A binder for this site on a DUF4286 domain-containing protein from Bacteroidota has to satisfy two kinds of chemistry at once. Nonpolar side chains on a helix and the neighbouring strands invite close packing, but they lie among charged and polar groups that are costly to bury without a partner. The binder here is a nanobody, and both chains are numbered sequentially, without an antibody numbering scheme.

The target sequence is: MIIYNVTIQVDWSIHEDWLQWMNSVHIPETLNTGMFTHHRLVRLLEVEETDGPTYAVQYFTPTVFNYHQFKDNFSGYIRQKEIENWGDKMISFATVMQVVDEV

The starting nanobody sequence is: QVQLQESGGGLVQPGGSLRLSCTASESISSDSIVGWYRQISGKERELVARIFLGVDRTDYSDSVKGRFTITRDNTKNTVYLQMNSLKRGDTAVYYCNAKWVTPIGLYDIWGQGTQVTVSS

The two are predicted to dock like this:
């Protein structure tokens, strides 16, 4: 199981609108690529929030091949739309992870 | 701590050109947003140009489009602002900014600024 984890810092001025957009537009669009089976959206606790909250969205897929297909064919387009909507008020960092154990 | 150093400011005549440089003291995230801002005396700091390093996208304020160009040299940890066809209204202190996020937080780093004066 592969997790494509995106950590996102969100400016306070866009927070409510961004969260609605994430749930109604961005996450469905990312899932509709067919590369991921499901998602989890979490808010980071115990981090500095002076400039806004920090979230992580995790997209799950069974194969690294699907992740590479997403990276090569969709991630650039998705990032361009993020910038068009939010500019530098949405700042993100991606980490790809493999599940090694779970209960 | 990452530091940003601006250079290339100075006095220039209207219609002239300057090239500003912003050098990071160490390599920064490839997903960073690097921008040039300016503060005209008596006004708030405003965006001039920015580059989204991860996707190589550039944005410009309407007042500088077609005259200013932002570029990067990753081998030198440096971002440039080429300023052509300078006008008296471009007189300001120019600041470099870099922003990125990691799993442990946001980094939002500013340089000290460099003065650009357009005067005959």
């Amino acid at each position: 199981m592969i997790i494509y984890n995106v950590t996102i810092q969100v400016d306070w001025s866009i927070h409510e609108d961004w969260l609605q957009w994430m749930n109604s537009v961005h996450i469905p669009e990312t899932l509709n690529t067919g590369m991921f089976t499901h998602h989890r959206l979490v808010r980071l606790l115990e981090v500095e929030e002076t400039d806004g909250p920090t979230y992580a969205v995790q997209y799950f897929t069974p194969t690294v091949f699907n992740y590479h297909q997403f990276k090569d064919n969709f991630s650039g387009y998705i990032r361009q739309k993020e910038i068009e909507n939010w500019g530098d008020k949405m700042i993100s960092f991606a980490t790809v992870m493999q599940v090694v154990d779970e209960v | 701590q990452v530091q940003l150093q601006e250079s290339g400011g100075g006095l220039v005549q209207p219609g002239g050109s300057l090239r500003l440089s912003c050098t990071a003291s160490e390599s920064i995230s490839s997903d960073s947003i690097v921008g040039w801002y300016r503060q005209i005396s008596g006004k708030e700091r405003e965006l001039v140009a920015r580059i989204f390093l991860g996707v190589d996208r550039t944005d410009y304020s309407d007042s500088v489009k077609g005259r200013f160009t932002i570029t990067r040299d990753n081998t030198k940890n440096t971002v440039y602002l080429q300023m052509n066809s300078l006008k008296r209204g471009d007189t300001a202190v120019y600041y470099c900014n870099a922003k990125w996020v990691t799993p442990i937080g946001l980094y939002d780093i500013w340089g000290q600024g460099t003065q650009v004066t357009v005067s005959s």

In the starting complex, the binder's CDR2 lies against the target helix bearing R79, Q80 and I83, while CDR3 reaches the strand residues Q9, I91 and F93. Between these regions, the target's loop residue D88 forms salt bridges with the binder's R50 and K99. Every structure described here, and every gain, loss or tie, is a computed estimate rather than a measurement. Each candidate is built on the incumbent, the best design up to that point, and compared with it.

With D31→H installed in CDR1, the nanobody is predicted to be a far inferior binder. The original aspartate only grazes the target's S92 and F93, yet the histidine variant has no reliably modelled position on the target. Such slight contact does not explain the result, although the lost negative charge may matter.

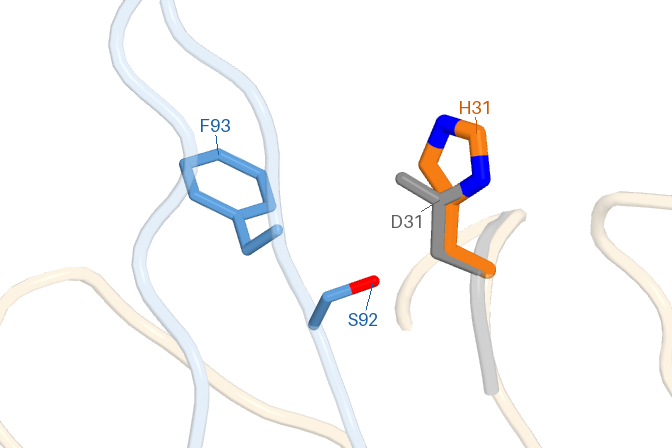
D31→H near the target's S92 and F93, overlaid on the incumbent's pose, with the old side chain in gray, the new one in orange and target residues in blue. The close-ups each come from a single predicted structure, whose polar contacts are dashed; the discussion ignores those that don't recur across predictions.

The combination of R50→K, V55→G and P103→S is computed to be highly unfavorable for binding. In the incumbent, these binder residues respectively pair with the target's D88, rest against R79 and pack on F93. Lysine keeps the charge at position 50, while glycine and serine give up nonpolar surface. No convincing complex emerges, and the loss cannot be assigned to any one replacement.

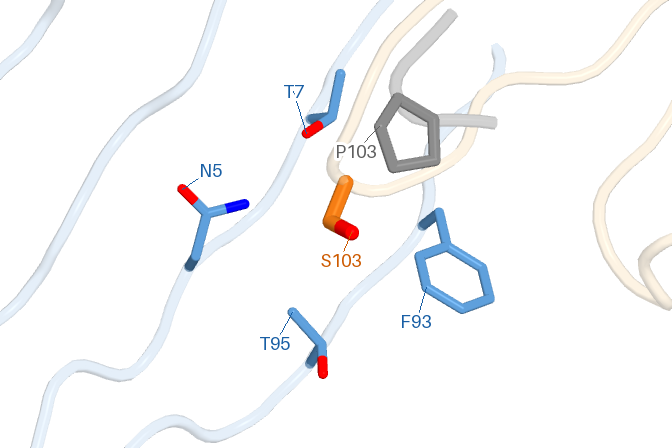
P103→S beside the target's N5, T7, F93 and T95.

The predicted affinity conferred by F52→T, V55→F and R57→K, all in CDR2, trails that of the incumbent by a wide margin. The binder's F52 ordinarily covers the target's I83 and G87, V55 meets R79, and R57 lies along I83 and hydrogen-bonds to Q80. Moving the aromatic bulk from position 52 to 55 may spoil the fit to the helix, but the variant cannot be placed with confidence and the replacements are not tested separately.

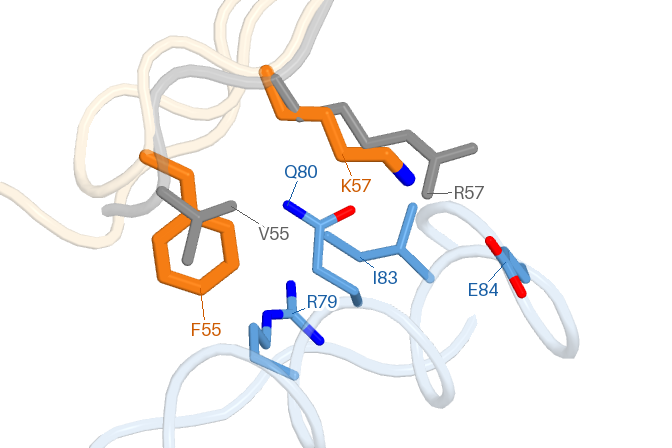
V55→F and R57→K overlaid on the incumbent's pose, near the target's R79, Q80, I83 and E84.

Modelled binding by the V55→Q variant falls far short of the incumbent's. Valine packs against the target's R79, whereas glutamine leaves the arrangement of the complex uncertain. A compact hydrocarbon probably suits this spot on the helix better than a flexible polar amide. The starting design remains the incumbent.

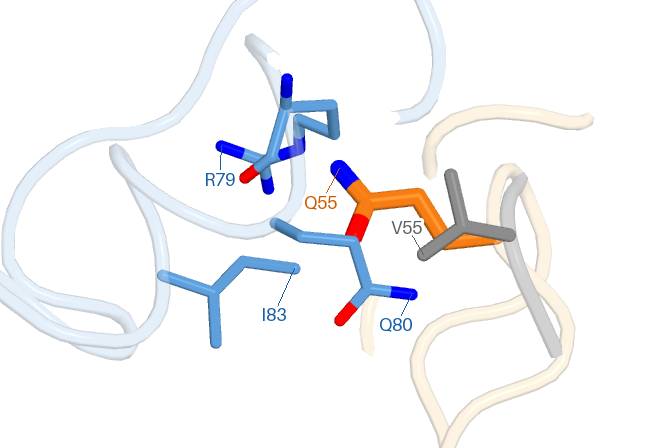
V55→Q overlaid on the incumbent's pose, near the target's R79, Q80 and I83.

From what the model says, R57→T likely has little effect on binding. Threonine gives up the arginine's packing against the target's Q80 but still hydrogen-bonds to that residue and touches I83. Neither length nor positive charge appears necessary here. Since it offers no gain, the replacement is not adopted.

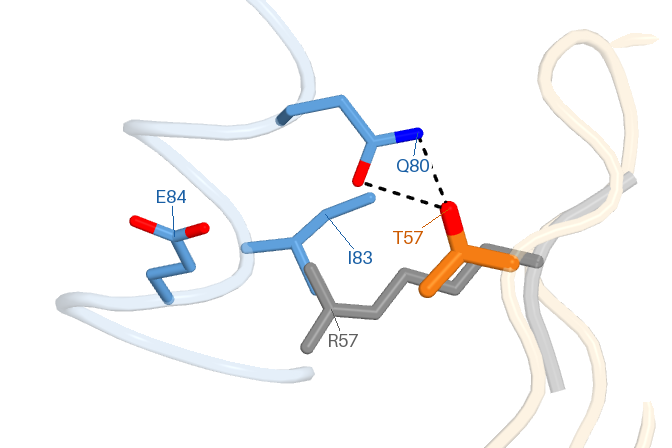
R57→T beside the target's Q80, I83 and E84.

Assuming the binder acquires P103→F in CDR3, the complex is expected to be more stable. Proline and phenylalanine both pack on the target's F93, so the partner is unchanged. The broader aromatic ring plausibly covers it better, though releasing proline's constraint on the loop could also help. This candidate becomes the incumbent.

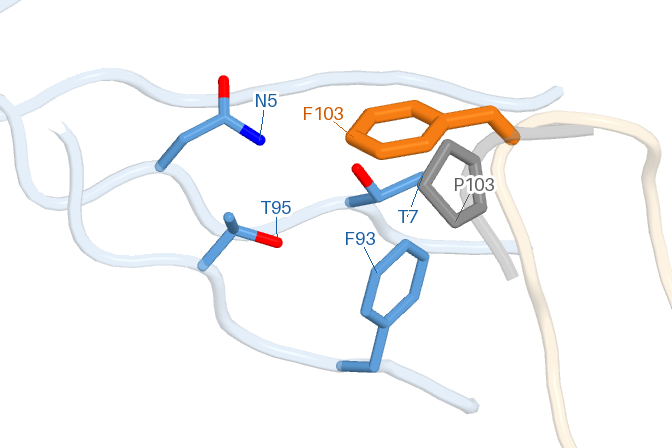
P103→F beside the target's N5, T7, F93 and T95.

With G54→V added in CDR2, the nanobody is predicted to be a superior binder. Glycine makes no lasting contact, while valine packs on the target's R79, whose long side chain offers nonpolar surface as well as charge. The binder's V55 shifts from R79 to Q80, and its D31 gains a salt bridge with R79. The benefit may thus come from both new packing and a new ion pair. V54 joins F103 in the incumbent.

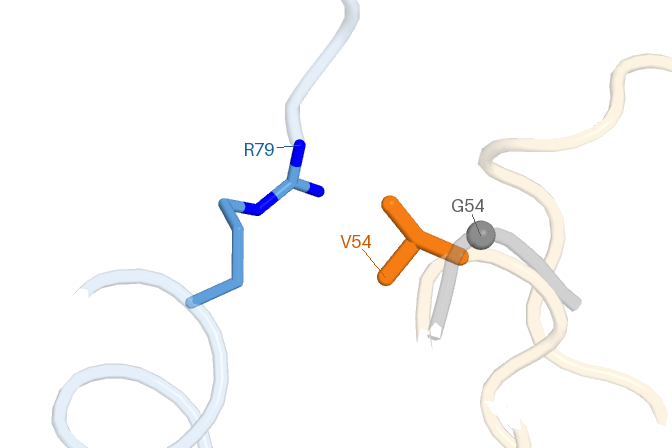
G54→V beside the target's R79.

L106→H, in CDR3, is computed to be neutral for binding. Histidine retains leucine's packing on the target's Q9 and D51 and adds a hydrogen bond to D51. Elsewhere, the binder's D31 bonds to the target backbone at A94, V101 reaches T7, and F103 reaches T95. These additions bring no evident advantage, perhaps because polar groups must shed water to form their bonds. Leucine stays.

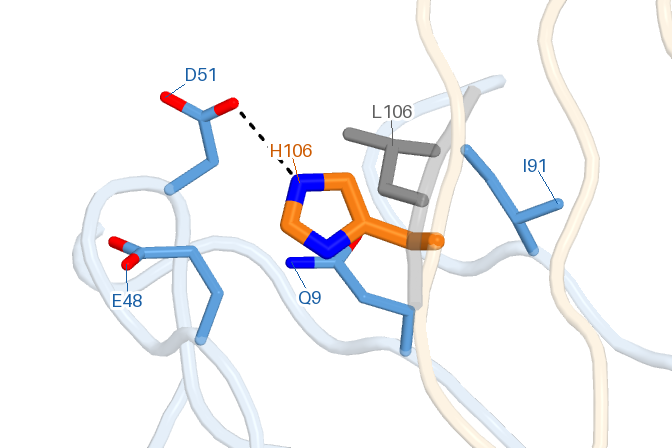
L106→H among the target's Q9, E48, D51 and I91.

The affinity conferred by T102→P is predicted to lie far below the incumbent's. This CDR3 threonine only brushes the target's T7 and F93, and proline brushes F93 alone, while the binder's V101 loses its packing on S92. These small changes hardly account for so large an effect. Proline may restrict the backbone that positions the binder's V101 and F103, and it is not retained.

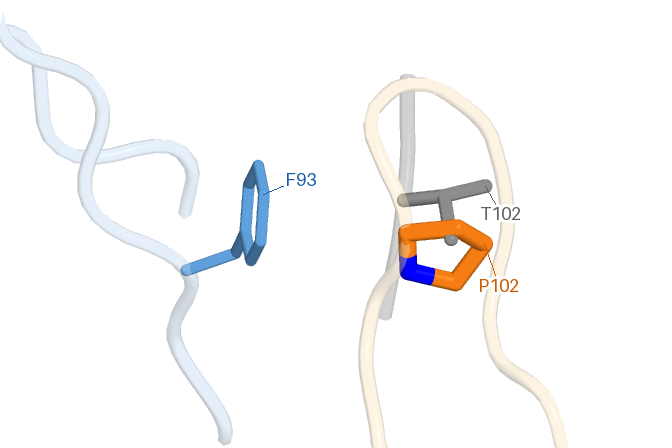
T102→P near the target's F93.

Modelled binding by the F52→W variant resembles that of the incumbent. Tryptophan lies on the target's I83 and G87, just as phenylalanine does. The site evidently has room for a larger ring, but the extra surface finds no new partner, and F52 is kept.

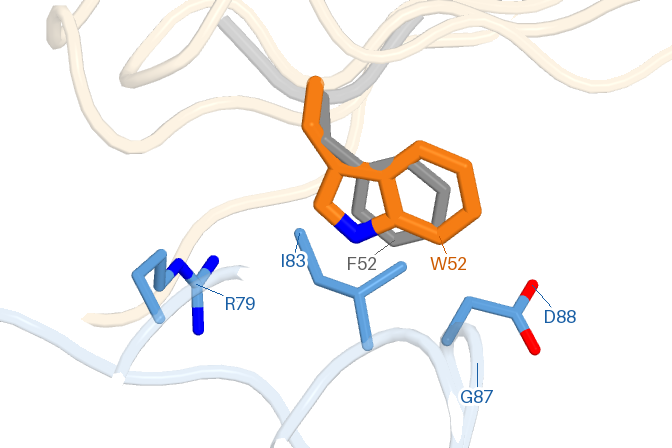
F52→W among the target's R79, I83, G87 and D88.

According to the model, D31→L likely diminishes binding severely. In the current incumbent, the aspartate forms a salt bridge with the target's R79 and packs on F93. Leucine is similar in shape but cannot pair with arginine, and the variant yields no dependable complex. Together with the histidine result, this suggests that the position needs an acidic group. The incumbent is unchanged.

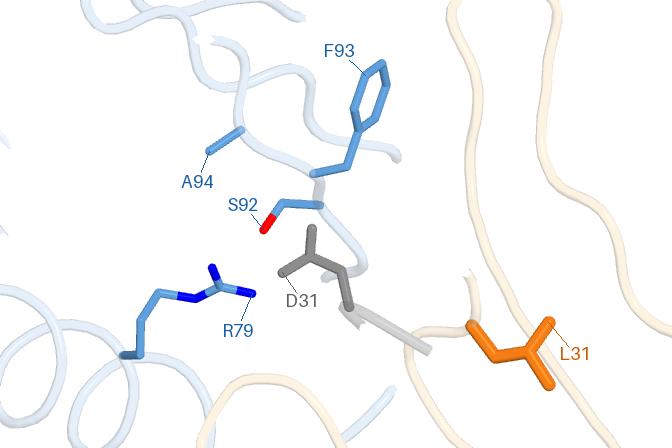
D31→L overlaid on the incumbent's pose, near the target's R79, S92, F93 and A94.

If the binder acquires V55→I, the complex is expected to be about as stable as before. Valine at this stage packs on the target's G76 and Q80, whereas isoleucine contacts R79, Q80 and I83. Both are branched and nonpolar, unlike the glutamine tried earlier, and they seem to fit the helix comparably. Valine remains.

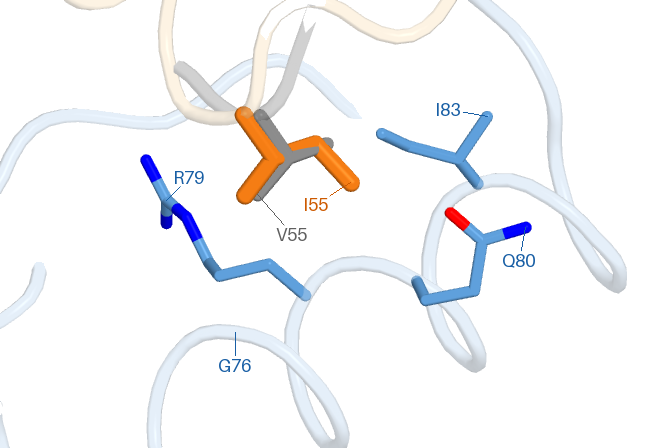
V55→I beside the target's G76, R79, Q80 and I83.

With D31→E, R57→M and V101→L installed together, the nanobody is predicted to be a better binder. Glutamate preserves the salt bridge to the target's R79 and the packing on F93. Methionine abandons the hydrogen bond to Q80 and lies on I83 and E84. Leucine keeps valine's contacts with Q9, I91 and F93, and exchanges S92 for T7 and I8. Nearby, the binder's L106 leaves the target's Q9 and takes over from K99 against I91. Broader nonpolar coverage is a plausible source of the gain, but no single replacement can be credited. All three enter the incumbent.

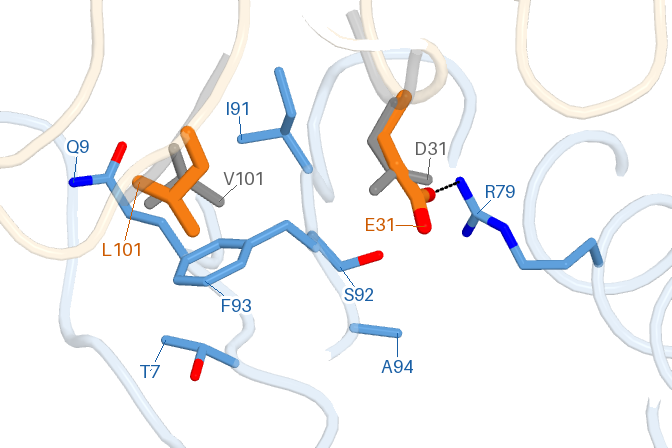
V101→L and D31→E among the target's T7, Q9, R79, I91, S92, F93 and A94.

K99→R, in CDR3, is predicted to be neutral for binding. Either side chain forms a salt bridge with the target's D88, which suggests that the charge matters more than the group carrying it. Lysine is retained.

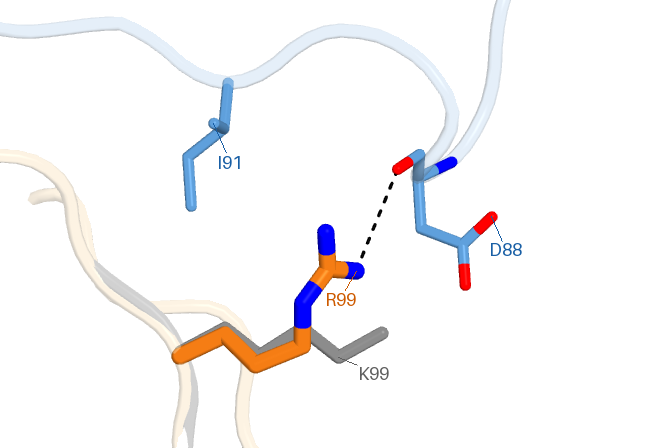
K99→R near the target's D88 and I91.

The computed affinity conferred by L101→G trails that of the incumbent. Leucine spans the target's T7, I8, Q9, I91 and F93, while glycine makes only glancing contact with I91 and F93. The binder's K99 returns to I91 and L106 to Q9, as I33 loses its contact with I91. This rearrangement apparently cannot make up for the missing side chain across the strands, so leucine stays.

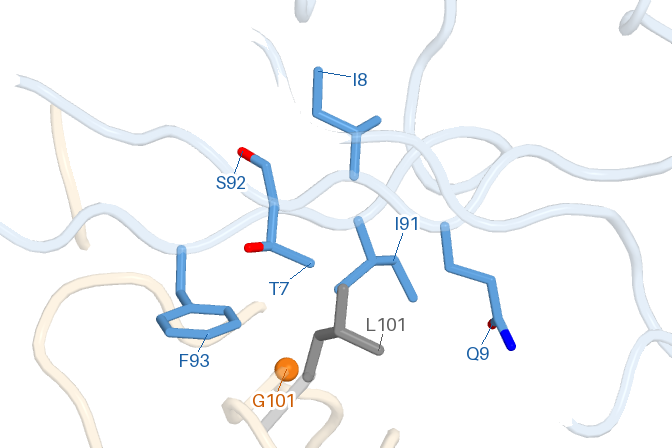
L101→G beside the target's T7, I8, Q9, I91, S92 and F93.

Modelled binding by the I33→K variant is weaker than the incumbent's. This CDR1 isoleucine packs on the target's D88 and I91. Lysine still touches I91, but it hydrogen-bonds to the backbone of D88 without forming a salt bridge. Meanwhile, the binder's K99 loses its own salt bridge to D88, and V55 loses contact with Q80. Another positive charge beside R50 and K99 probably disrupts a pairing that is already satisfied, and it is not adopted.

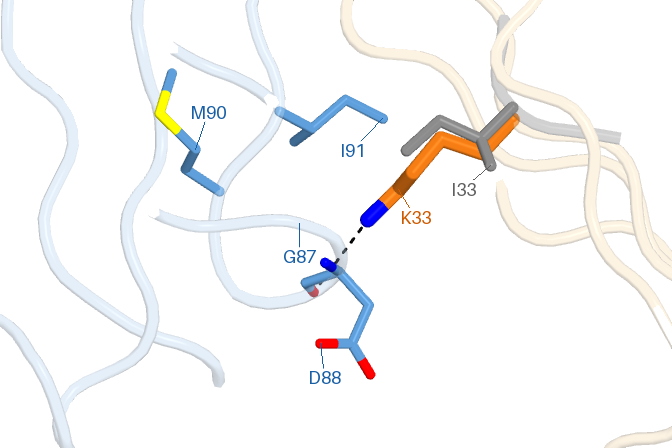
I33→K among the target's G87, D88, M90 and I91.

The model indicates that V54→S, F103→S and L106→I together likely diminish binding. The serines scarcely reach the target's R79 and F93, where valine and phenylalanine pack, and isoleucine meets Q9 in place of D51 and I91. The binder's K99 also replaces I33 against I91. The loss is consistent with the earlier gains from nonpolar bulk at positions 54 and 103, though the individual effects cannot be separated. The incumbent stands.

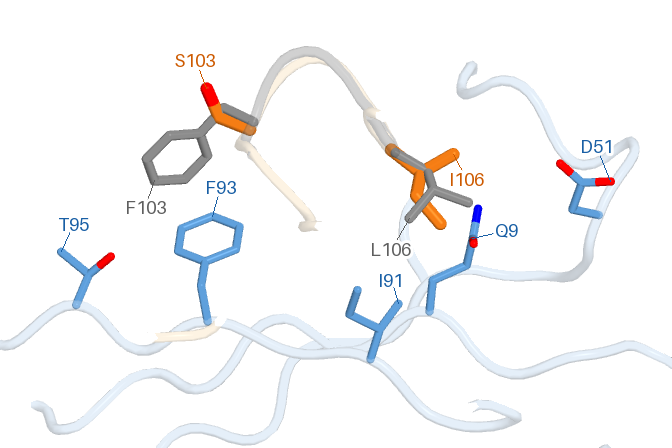
L106→I and F103→S near the target's Q9, D51, I91, F93 and T95.

Assuming the binder acquires R50→L, L101→S and F103→M, the complex is expected to be less stable. Leucine touches the target's D88 but cannot form arginine's salt bridge, serine packs only on I91, and methionine maintains contact with F93. The binder's F52 gains contact with D88 and L106 with Q9, while E31 loses F93. The missing ion pair and the reduced strand coverage are both plausible causes, and none of these replacements is carried forward.

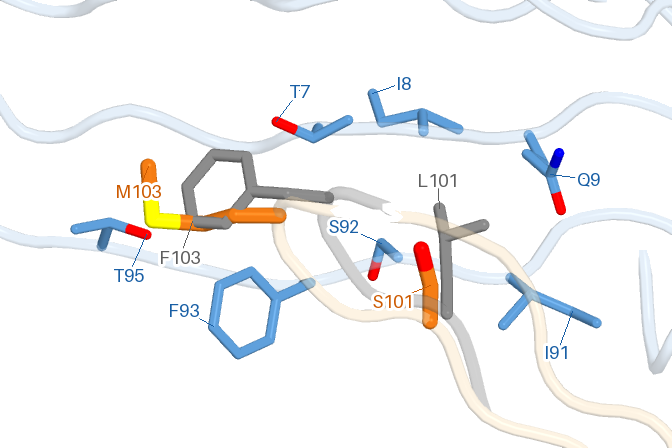
L101→S and F103→M beside the target's T7, I8, Q9, I91, S92, F93 and T95.

The best design overall therefore carries D31→E, G54→V, R57→M, V101→L and P103→F. Its interface is modelled with confidence, and it is predicted to bind far better than the starting nanobody.

Its sequence is: QVQLQESGGGLVQPGGSLRLSCTASESISSESIVGWYRQISGKERELVARIFLVVDMTDYSDSVKGRFTITRDNTKNTVYLQMNSLKRGDTAVYYCNAKWLTFIGLYDIWGQGTQVTVSS

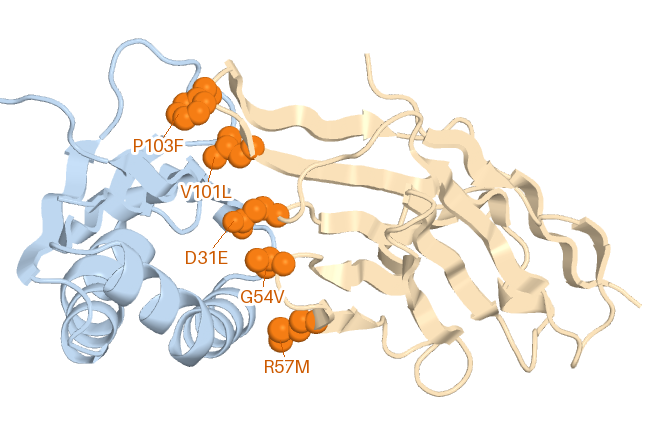
The whole final complex, with the target in pale blue, the binder in pale orange and the side chains that differ from the start as orange spheres.

For this target, the predictions favor broad nonpolar packing supported by specific charge pairs. On the strands, they favor a substantial aliphatic side chain at binder position 101, spanning the target's T7 to F93 patch, and an aromatic ring at 103 against F93. Along the helix, they favor valine at binder position 54 against the target's R79, valine or isoleucine at 55 near Q80, and an aromatic ring at 52 over I83 and G87. The target's R79 is best met by an acidic residue at binder position 31. Its D88 is served by the binder's R50 and by lysine or arginine at 99, with nonpolar I33 alongside. Binder positions 57 and 106 appear more permissive, and an added hydrogen bond at 106 brings no predicted gain.

The predictions argue against removing the acid at binder position 31, adding positive charge at 33, placing glutamine at 55, stripping the side chain from 101 or introducing proline at 102. Serine at 54, 101 or 103 and loss of arginine at 50 also warrant caution, although the evidence for these comes only from combined replacements.